User: This site on a SUI1 domain-containing protein from a Marinimicrobia bacterium is largely helical and rich in charged and polar side chains. How can an antibody pay for stripping water from such a surface?

Target: MEEIPNREQNLRIHLDRKVGGKVLTVIRGYRGTSERLKELGKYLRSSCSTGGSVKNNEILIQGNFREKVRDLLQTKGYQAKLSGG

Starting antibody Fv: VH: DVQLQESGPSLVKPSQTLSLTCSVTGDDEEKNEPSWIRKFPGNRLEYMGYVQEDGSSFYNPSLKSRISITRDTSKNQYYLDLNSVTTEDTATYYCANFNGYYWGQGTLVTVSA VL: DIVLTQSPATLSVTPGNSVSLSCRASQSIKVLLHWYQQKSHESPRLLIKYAKIRFSGIPSRFSGSGSGTDFTLSINSVETEDFGMYFCQQLIKNFKTFGGGTKLEIK

Computed backbone of the complex, before any changes:
């Protein structure tokens, strides 16, 4: 299946700390096309008013947006949980 | 959980500066950048602004010439200064954390000669 | 600037009946909208975050819906403790404006 229903996704949201105290919010575990993942990444970046990218089947959001991203994913029907703290 | 508490004078004379403090305590997994909000007689809420961790401020345009919001990172305190007040600035002033989950109890400030 | 228009300004209801409160944004705010309740002499209380998610501890009779520009807060079987002011707030801009409010009062 090229795409699966959002409710069947099991996304994990991590906080990745970088040198100099900067952080990234990283969304992992997506199953589907890279095109759909890039669309989701764009939605999340614009909703958080920040930069980021989609890389290695992961969405990267600049800043600490773990809780906000989980809630936004929930509004779109995804199963998502916070991992790593 | 986070607790916020507003403090400052309850009475200010016209043309003076209204100065309030928001003290933040408790555990929060995310940084707290509290907002200042006020409620006028007649039950209208007005978002006043906040200050970011990097020191940059975002203010309501209608207040921009009179407002200053600052922080003391060592005390976890946030300060509101509103210059040149008039009786129209009489309101209950609140601070609330960035996501709106926790609010202070509010402090009524009356501007009167 | 984003303007939030709440309607009606005042809503009179008999306890036990259900109501819907409207918040309309001047431009799309996606789902970036919170609903608050404020009773007399109390601080605002968050009811619904991001248009649709009930905040912790909020009774299930409260629900939210909508996206884009049109948003609704629904209260099923209004109870006497529900009377007071209801505000929406947009979160898409750093200047997080409130709507003008809806007063829910006993009929």
């Amino acid at each position: 299946m090229e795409e699966i229903p959002n409710r069947e996704q099991n996304l994990r949201i991590h906080l990745d700390r970088k040198v100099g105290g900067k952080v990234l919010t990283v969304i992992r575990g997506y199953r589907g096309t890279s095109e759909r993942l890039k669309e989701l990444g764009k939605y999340l970046r614009s909703s958080c008013s920040t930069g980021g990218s989609v890389k290695n089947n992961e969405i990267l959001i600049q800043g600490n947006f773990r809780e906000k991203v989980r809630d936004l994913l929930q509004t779109k029907g995804y199963q998502a949980k916070l991992s790593g703290g | 959980d986070v607790q916020l508490q507003e403090s400052g004078p309850s009475l200010v004379k016209p043309s003076q500066t209204l100065s309030l403090t928001c003290s933040v305590t408790g555990d929060d997994e995310e940084k707290n950048e509290p907002s200042w909000i006020r409620k006028f007689p007649g039950n209208r809420l007005e978002y006043m602004g906040y200050v970011q961790e990097d020191g940059s401020s975002f203010y309501n345009p209608s207040l921009k010439s009179r407002i200053s919001i600052t922080r003391d990172t060592s005390k976890n305190q946030y300060y509101l200064d509103l210059n040149s007040v008039t009786t129209e600035d009489t309101a209950t002033y609140y601070c609330a954390n960035f996501n709106g989950y926790y609010w202070g109890q509010g402090t009524l400030v009356t501007v009167s000669a | 600037d984003i303007v939030l228009t709440q309607s009606p300004a005042t809503l009179s209801v008999t306890p036990g009946n259900s109501v819907s409160l409207s918040c309309r944004a001047s431009q799309s705010i996606k789902v970036l909208l919170h609903w608050y309740q404020q009773k007399s002499h109390e601080s605002p209380r968050l009811l619904i975050k991001y248009a649709k998610i009930r905040f912790s501890g909020i009774p299930s009779r409260f629900s939210g819906s909508g996206s884009g520009t049109d948003f609704t807060l629904s209260i099923n079987s209004v109870e006497t403790e529900d009377f007071g002011m209801y505000f929406c707030q947009q979160l898409i801009k750093n200047f997080k404006t409130f709507g003008g409010g809806t007063k829910l009062e006993i009929k």

Expert: In general, by replacing lost hydrogen bonds and burying whatever carbon is exposed. Every structure and binding outcome here is computed, not measured. HC and LC mark the binder's heavy and light chains, and unmarked residues are the target's. Numbering runs sequentially along each chain. Each mutant is built on and compared with the incumbent, the best design so far.

User: LC Val31 rests against Thr75, and LC Tyr50 against Lys68 and Asp71. Could LC Val31→Asn with LC Tyr50→Glu give a tighter hold?

Expert: No, the predicted hold is looser, and no reliable pose emerges. Both substitutions trade packing surface for polarity, and Asp71 may repel the glutamate, but their effects cannot be separated.

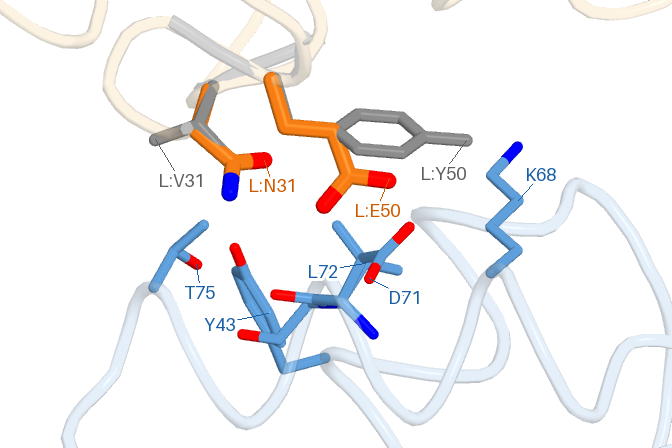
LC Val31→Asn and LC Tyr50→Glu overlaid on the earlier pose, with old side chains gray, new ones orange, and target residues including Lys68, Asp71 and Thr75 blue. The close-ups each come from a single predicted structure, whose polar contacts are dashed; the text goes by what most predictions agree on, which may be fewer bonds.

User: Does LC Val31→Leu alone, at that Thr75 contact, make a stronger binder or a weaker one?

Expert: A weaker one, by prediction, so the starting design stays. The mutant cannot be placed with confidence. Since leucine is also hydrophobic, its extra length or different branching is the likely trouble.

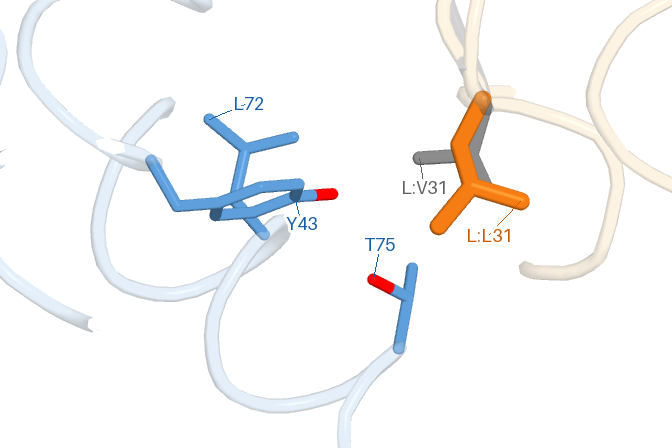
LC Val31→Leu overlaid on the earlier pose, beside Tyr43, Leu72 and Thr75.

User: LC Lys52 just grazes Thr75, as LC Ile92 does Ser49. Gain, loss or no change from LC Lys52→Ile with LC Ile92→Leu?

Expert: A predicted gain, and both carry forward. LC Ile52 settles against Thr75, while LC Leu92 still only brushes Ser49. A hydrocarbon side chain plausibly suits threonine's methyl group, though neither substitution is tested alone.

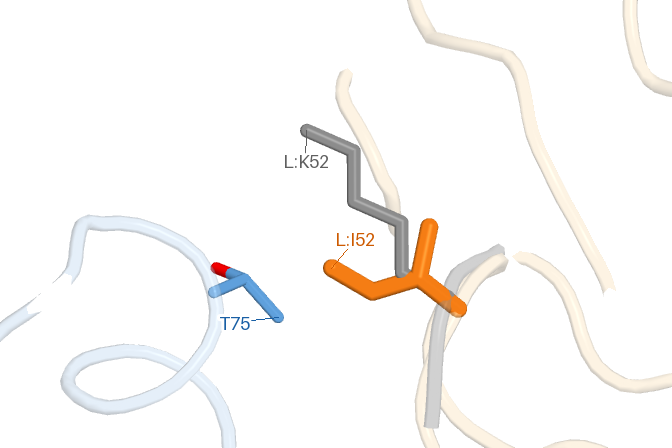
LC Lys52→Ile beside Thr75.

User: LC Ile53 lies against Asp71 and Thr75, and LC Leu92 skims Ser49. Does LC Ile53→Ser with LC Leu92→Ala compromise recognition?

Expert: Yes, predicted recognition suffers badly, and the pair is dropped. There is no dependable pose to inspect, but shortening both side chains probably sacrifices buried nonpolar surface.

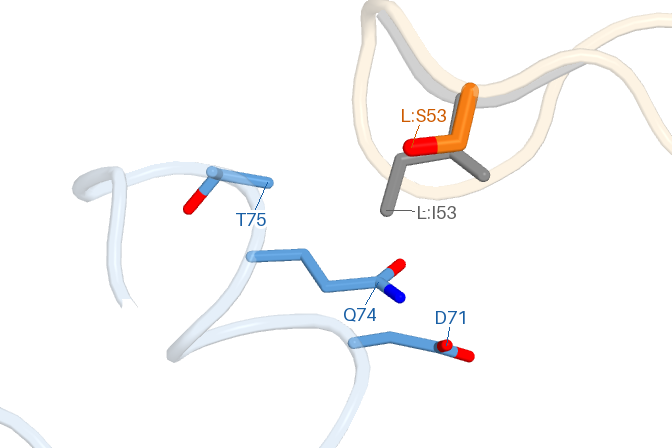
LC Ile53→Ser overlaid on the earlier pose, near Asp71, Gln74 and Thr75.

User: Imagine HC Glu33→Ser with HC Asp54→Gly, replacing two acids that make no consistent target contact. How would affinity compare?

Expert: Predicted affinity is higher, making this the incumbent. HC Ser33 has no stable contact, and HC Gly54 only grazes Gly21. Elsewhere, HC Asn32 gains a hydrogen bond to the Asn64 backbone, and HC Glu53 forms a salt bridge with Arg17 and meets Val23, while LC Ile53 leaves Asp71. The benefit may be indirect, through altered loop shape or reduced negative charge.

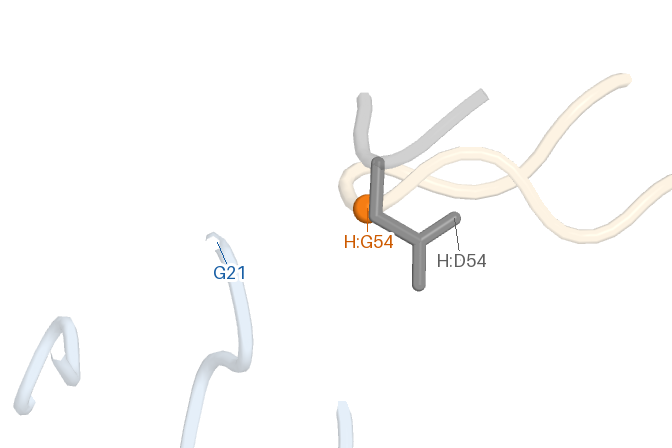
HC Asp54→Gly near Gly21, with the old binder overlaid on the new pose.

User: LC Leu32 sits against Ser47 and Leu72. Describe how the LC Leu32→Asn mutant binds compared with the incumbent.

Expert: It is predicted to bind more tightly and is kept. The asparagine hydrogen-bonds to Lys68 and the Ser47 backbone. An amide both donates and accepts hydrogen bonds, so it probably satisfies polar groups that leucine can only cover. LC Ile53 regains Asp71, while the contacts of HC Asn32 with the Asn64 backbone and HC Glu53 with Val23 lapse.

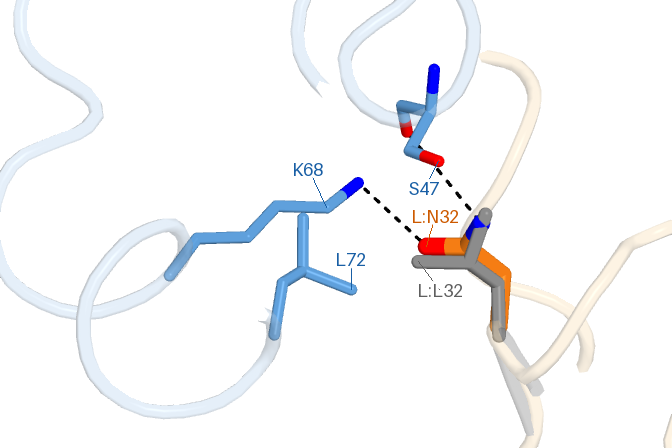
LC Leu32→Asn among Ser47, Lys68 and Leu72.

User: LC Tyr50 now covers Lys68, Asp71 and Leu72. LC Leu92 meets Ser47, and its backbone hydrogen-bonds to Ser49. Could LC Tyr50→Phe with LC Leu92→Pro tighten the hold?

Expert: No, the modelled hold is far looser, with no trustworthy pose. Proline lacks a backbone NH and constrains the loop, which might break the Ser49 bond. Losing the tyrosine hydroxyl could also contribute.

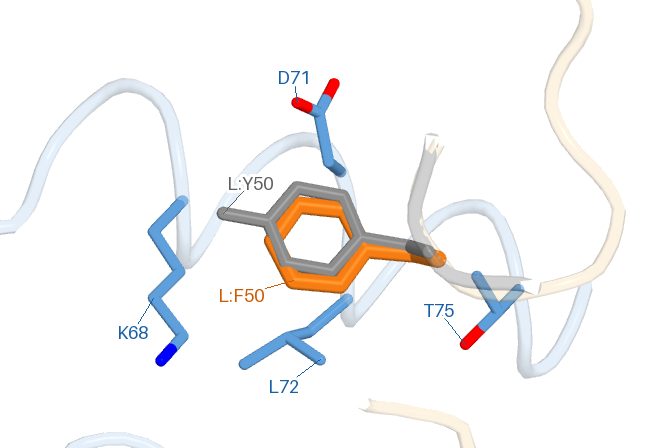
LC Tyr50→Phe with Lys68, Asp71, Leu72 and Thr75.

User: LC Asn32 bonds to Ser47 and Lys68, and LC Ile52 leans on Thr75. Is the mutant with LC Asn32→Gln and LC Ile52→Asn stronger or weaker?

Expert: Much weaker, as computed. Glutamine keeps both hydrogen bonds and presses against Ser47, but LC Asn52 has no lasting contact, and LC Ile53 loses Asp71 and Gln74. New hydrogen bonds join HC Asn32 to the Asn64 backbone, HC Tyr101 to Asp71, and LC Lys30 to Ser46. Lost helix packing apparently outweighs them, although the longer glutamine may share the blame.

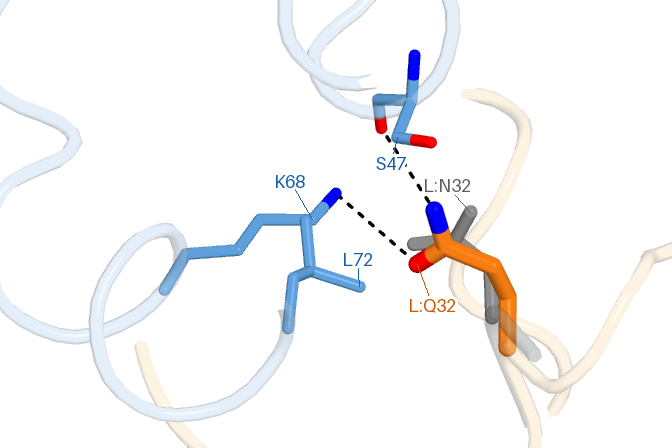
LC Asn32→Gln among Ser47, Lys68 and Leu72.

User: HC Asn32 hardly reaches Asn64, while LC Lys30 lies across Tyr43 and Ser47. Gain, loss or no change from HC Asn32→Arg with LC Lys30→Leu?

Expert: A computed gain, and both join the incumbent. HC Arg32 hydrogen-bonds to the Asn64 backbone, and LC Leu30 covers Ser46 as well as Tyr43 and Ser47. Arginine's reach, leucine's cheaper burial compared with a charged lysine, or both may be responsible.

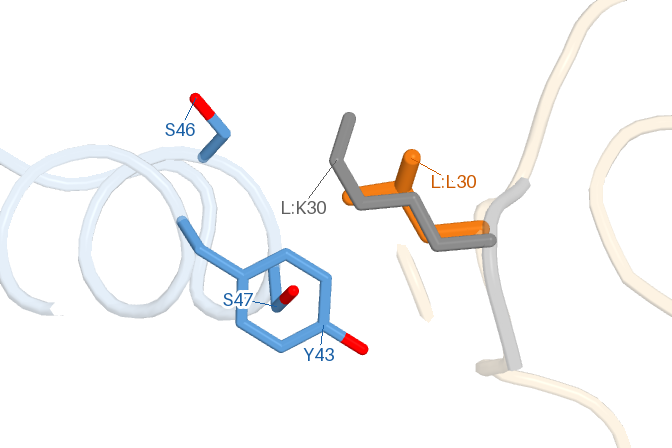
LC Lys30→Leu beside Tyr43, Ser46 and Ser47.

User: LC Tyr50 contacts Lys68 and Asp71, and LC Leu92 contacts Ser47 and Ser49. Does LC Tyr50→Asn with LC Leu92→Lys compromise recognition?

Expert: Yes, severely in the prediction, which leaves the pose unresolved. Asparagine cannot match a ring's broad surface, and lysine may bring unwelcome positive charge toward Lys68.

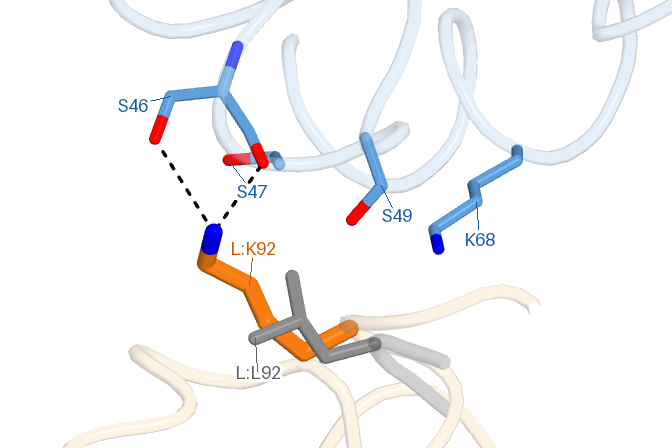
LC Leu92→Lys with Ser46, Ser47, Ser49 and Lys68.

User: HC Asn99 brushes Glu67, and LC Asn32 bonds to Ser47 and Lys68. Imagine HC Asn99→Arg with LC Asn32→His. How would affinity compare?

Expert: Expected affinity is far lower, and the new contacts are uncertain. Histidine's ring may not reproduce the amide's bonding geometry, or the long, charged arginine may fit poorly.

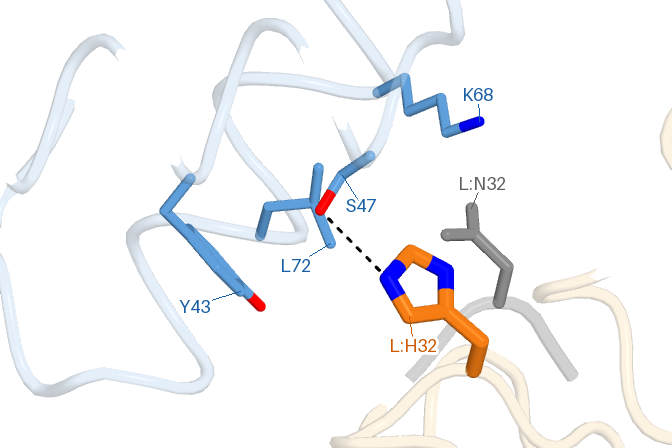
LC Asn32→His among Tyr43, Ser47, Lys68 and Leu72.

User: HC Glu30 sits near the similarly charged Glu67, and LC Ile53 spans Asp71, Gln74 and Thr75. Describe binding with HC Glu30→Asp and LC Ile53→Leu.

Expert: The mutant is predicted to bind about as well as the incumbent, which stays. Aspartate leaves a negative charge near Glu67, and leucine covers the same residues, so the chemistry seems little altered.

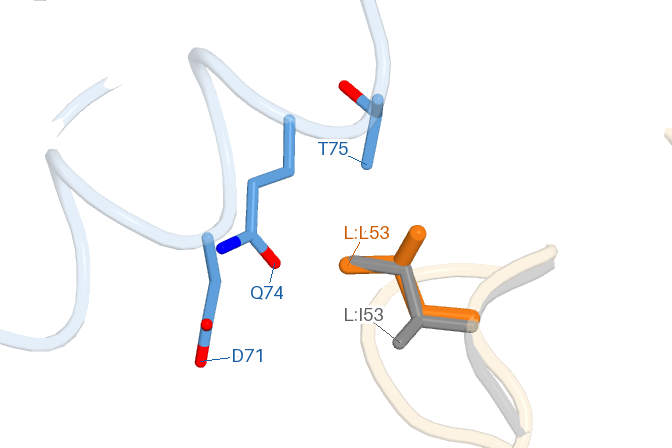
LC Ile53→Leu beside Asp71, Gln74 and Thr75.

User: Could HC Asn99→Tyr, replacing a residue that only skims Glu67, give a tighter hold?

Expert: No, the modelled hold stays similar, and the substitution is not kept. Tyrosine does rest against Lys68, but the contacts do not explain why this brings no benefit.

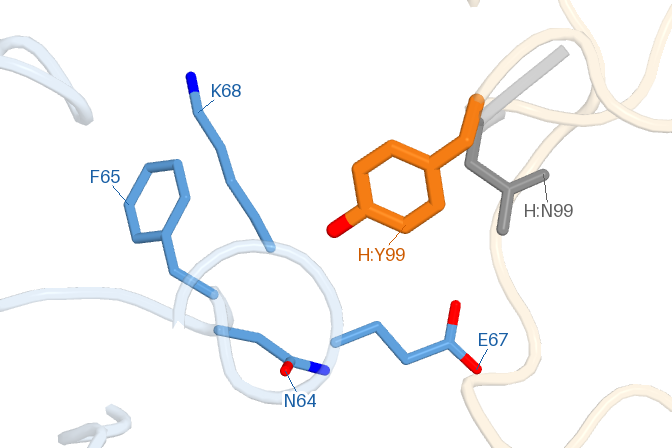
HC Asn99→Tyr near Asn64, Phe65, Glu67 and Lys68.

User: LC Val31 now lightly touches Tyr43, Leu72 and Thr75, and HC Asn99 still grazes Glu67. Does HC Asn99→Lys with LC Val31→Trp make a stronger binder or a weaker one?

Expert: A far weaker one, by prediction, without a convincing pose. Crowding by tryptophan would agree with the earlier leucine result at LC position 31, though the added lysine could also hurt.

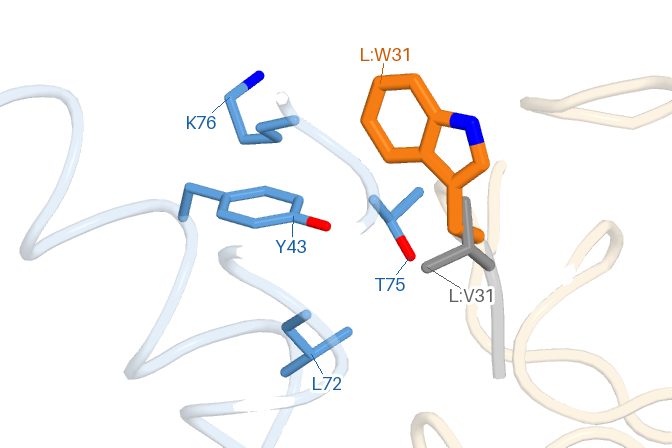
LC Val31→Trp overlaid on the earlier pose, with Tyr43, Leu72, Thr75 and Lys76.

User: LC Ile52 and LC Ile53 share Thr75, the latter also meeting Asp71 and Gln74. Gain, loss or no change from LC Ile52→Pro with LC Ile53→Leu?

Expert: Essentially no predicted change, so the incumbent stands. Those contacts all persist, and the HC Glu30 backbone gains a hydrogen bond to Asn64. This patch appears to accept several nonpolar shapes.

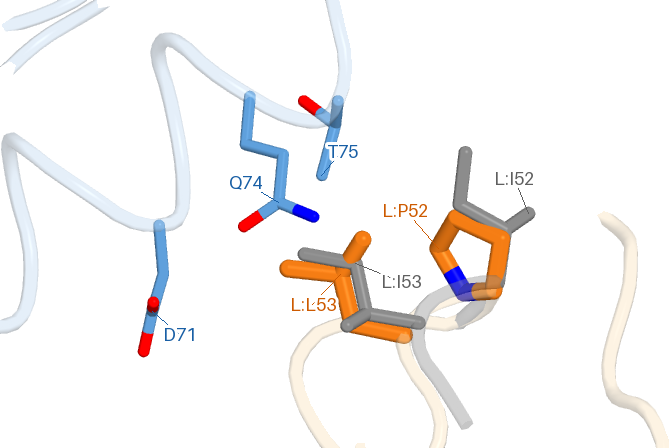
LC Ile52→Pro and LC Ile53→Leu beside Asp71, Gln74 and Thr75.

User: HC Tyr101 scarcely meets Asp71, while LC Leu30 covers Tyr43, Ser46 and Ser47. Does HC Tyr101→Trp with LC Leu30→Met compromise recognition?

Expert: No, computed recognition is about the same, and neither is adopted. Tryptophan only brushes Glu67, Arg70 and Asp71. Methionine keeps both serines but loses Tyr43, and the HC Glu30 backbone bonds to Asn64. Small gains and losses may cancel.

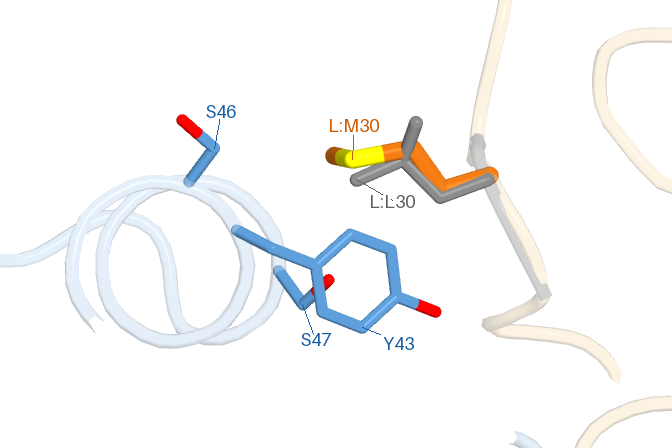
LC Leu30→Met beside Tyr43, Ser46 and Ser47.

User: LC Leu30 has those same partners. LC Lys49, in the framework, lies against Asp71 and forms a salt bridge with it, close to the positive Arg70. Imagine LC Leu30→Gly with LC Lys49→Leu. How would affinity compare?

Expert: Predicted affinity is much lower, with no reliable pose. Glycine has no side chain to bury, and leucine cannot form the salt bridge. Together these losses probably exceed any relief from repulsion by Arg70.

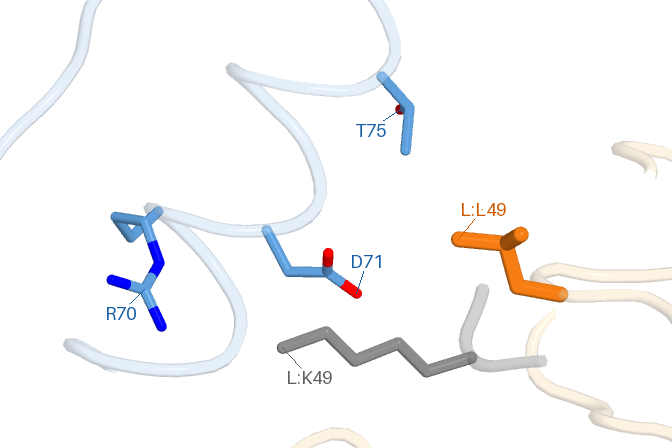
LC Lys49→Leu near Arg70, Asp71 and Thr75.

User: Which design comes out best overall?

Expert: The one carrying HC Asn32→Arg, HC Glu33→Ser, HC Asp54→Gly, LC Lys30→Leu, LC Leu32→Asn, LC Lys52→Ile and LC Ile92→Leu. It is predicted to bind far better than the start, with a confidently modelled interface.

Final design: VH: DVQLQESGPSLVKPSQTLSLTCSVTGDDEEKRSPSWIRKFPGNRLEYMGYVQEGGSSFYNPSLKSRISITRDTSKNQYYLDLNSVTTEDTATYYCANFNGYYWGQGTLVTVSA VL: DIVLTQSPATLSVTPGNSVSLSCRASQSILVNLHWYQQKSHESPRLLIKYAIIRFSGIPSRFSGSGSGTDFTLSINSVETEDFGMYFCQQLLKNFKTFGGGTKLEIK

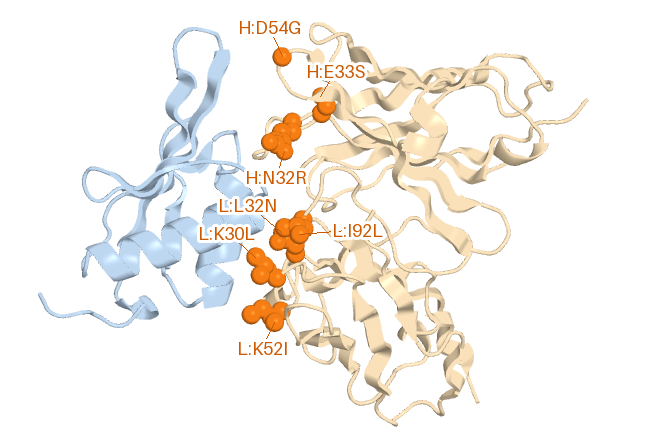
The final complex, with the target pale blue, the binder pale orange and side chains that differ from the start as orange spheres.

User: What does this target want from a binder?

Expert: The predictions favor nonpolar packing on its helices, combined with well-placed polar bonds, mostly from the light chain. LC positions 52 and 53 suit nonpolar side chains around Thr75, LC position 30 suits leucine or methionine over Ser46 and Ser47, and LC Tyr50 lies across Lys68 and Asp71.

LC Asn32, bonding to Lys68 and the Ser47 backbone, is the only gain traced to a single substitution. LC Lys49 pairs with Asp71, the backbones of LC Leu91 and LC Leu92 bond to Lys68 and Ser49 respectively, and HC Arg32 reaches the Asn64 backbone. Small, neutral residues at HC positions 33 and 54 are favored as a pair.

The predictions argue against enlarging LC Val31. Less certainly, because these substitutions come in pairs, they disfavor polar residues at LC positions 31, 52 and 53, replacing LC Asn32, LC Lys49 or LC Tyr50, and glycine at LC position 30. The same caution applies to alanine, proline or lysine at LC position 92, and to positive charge at HC position 99.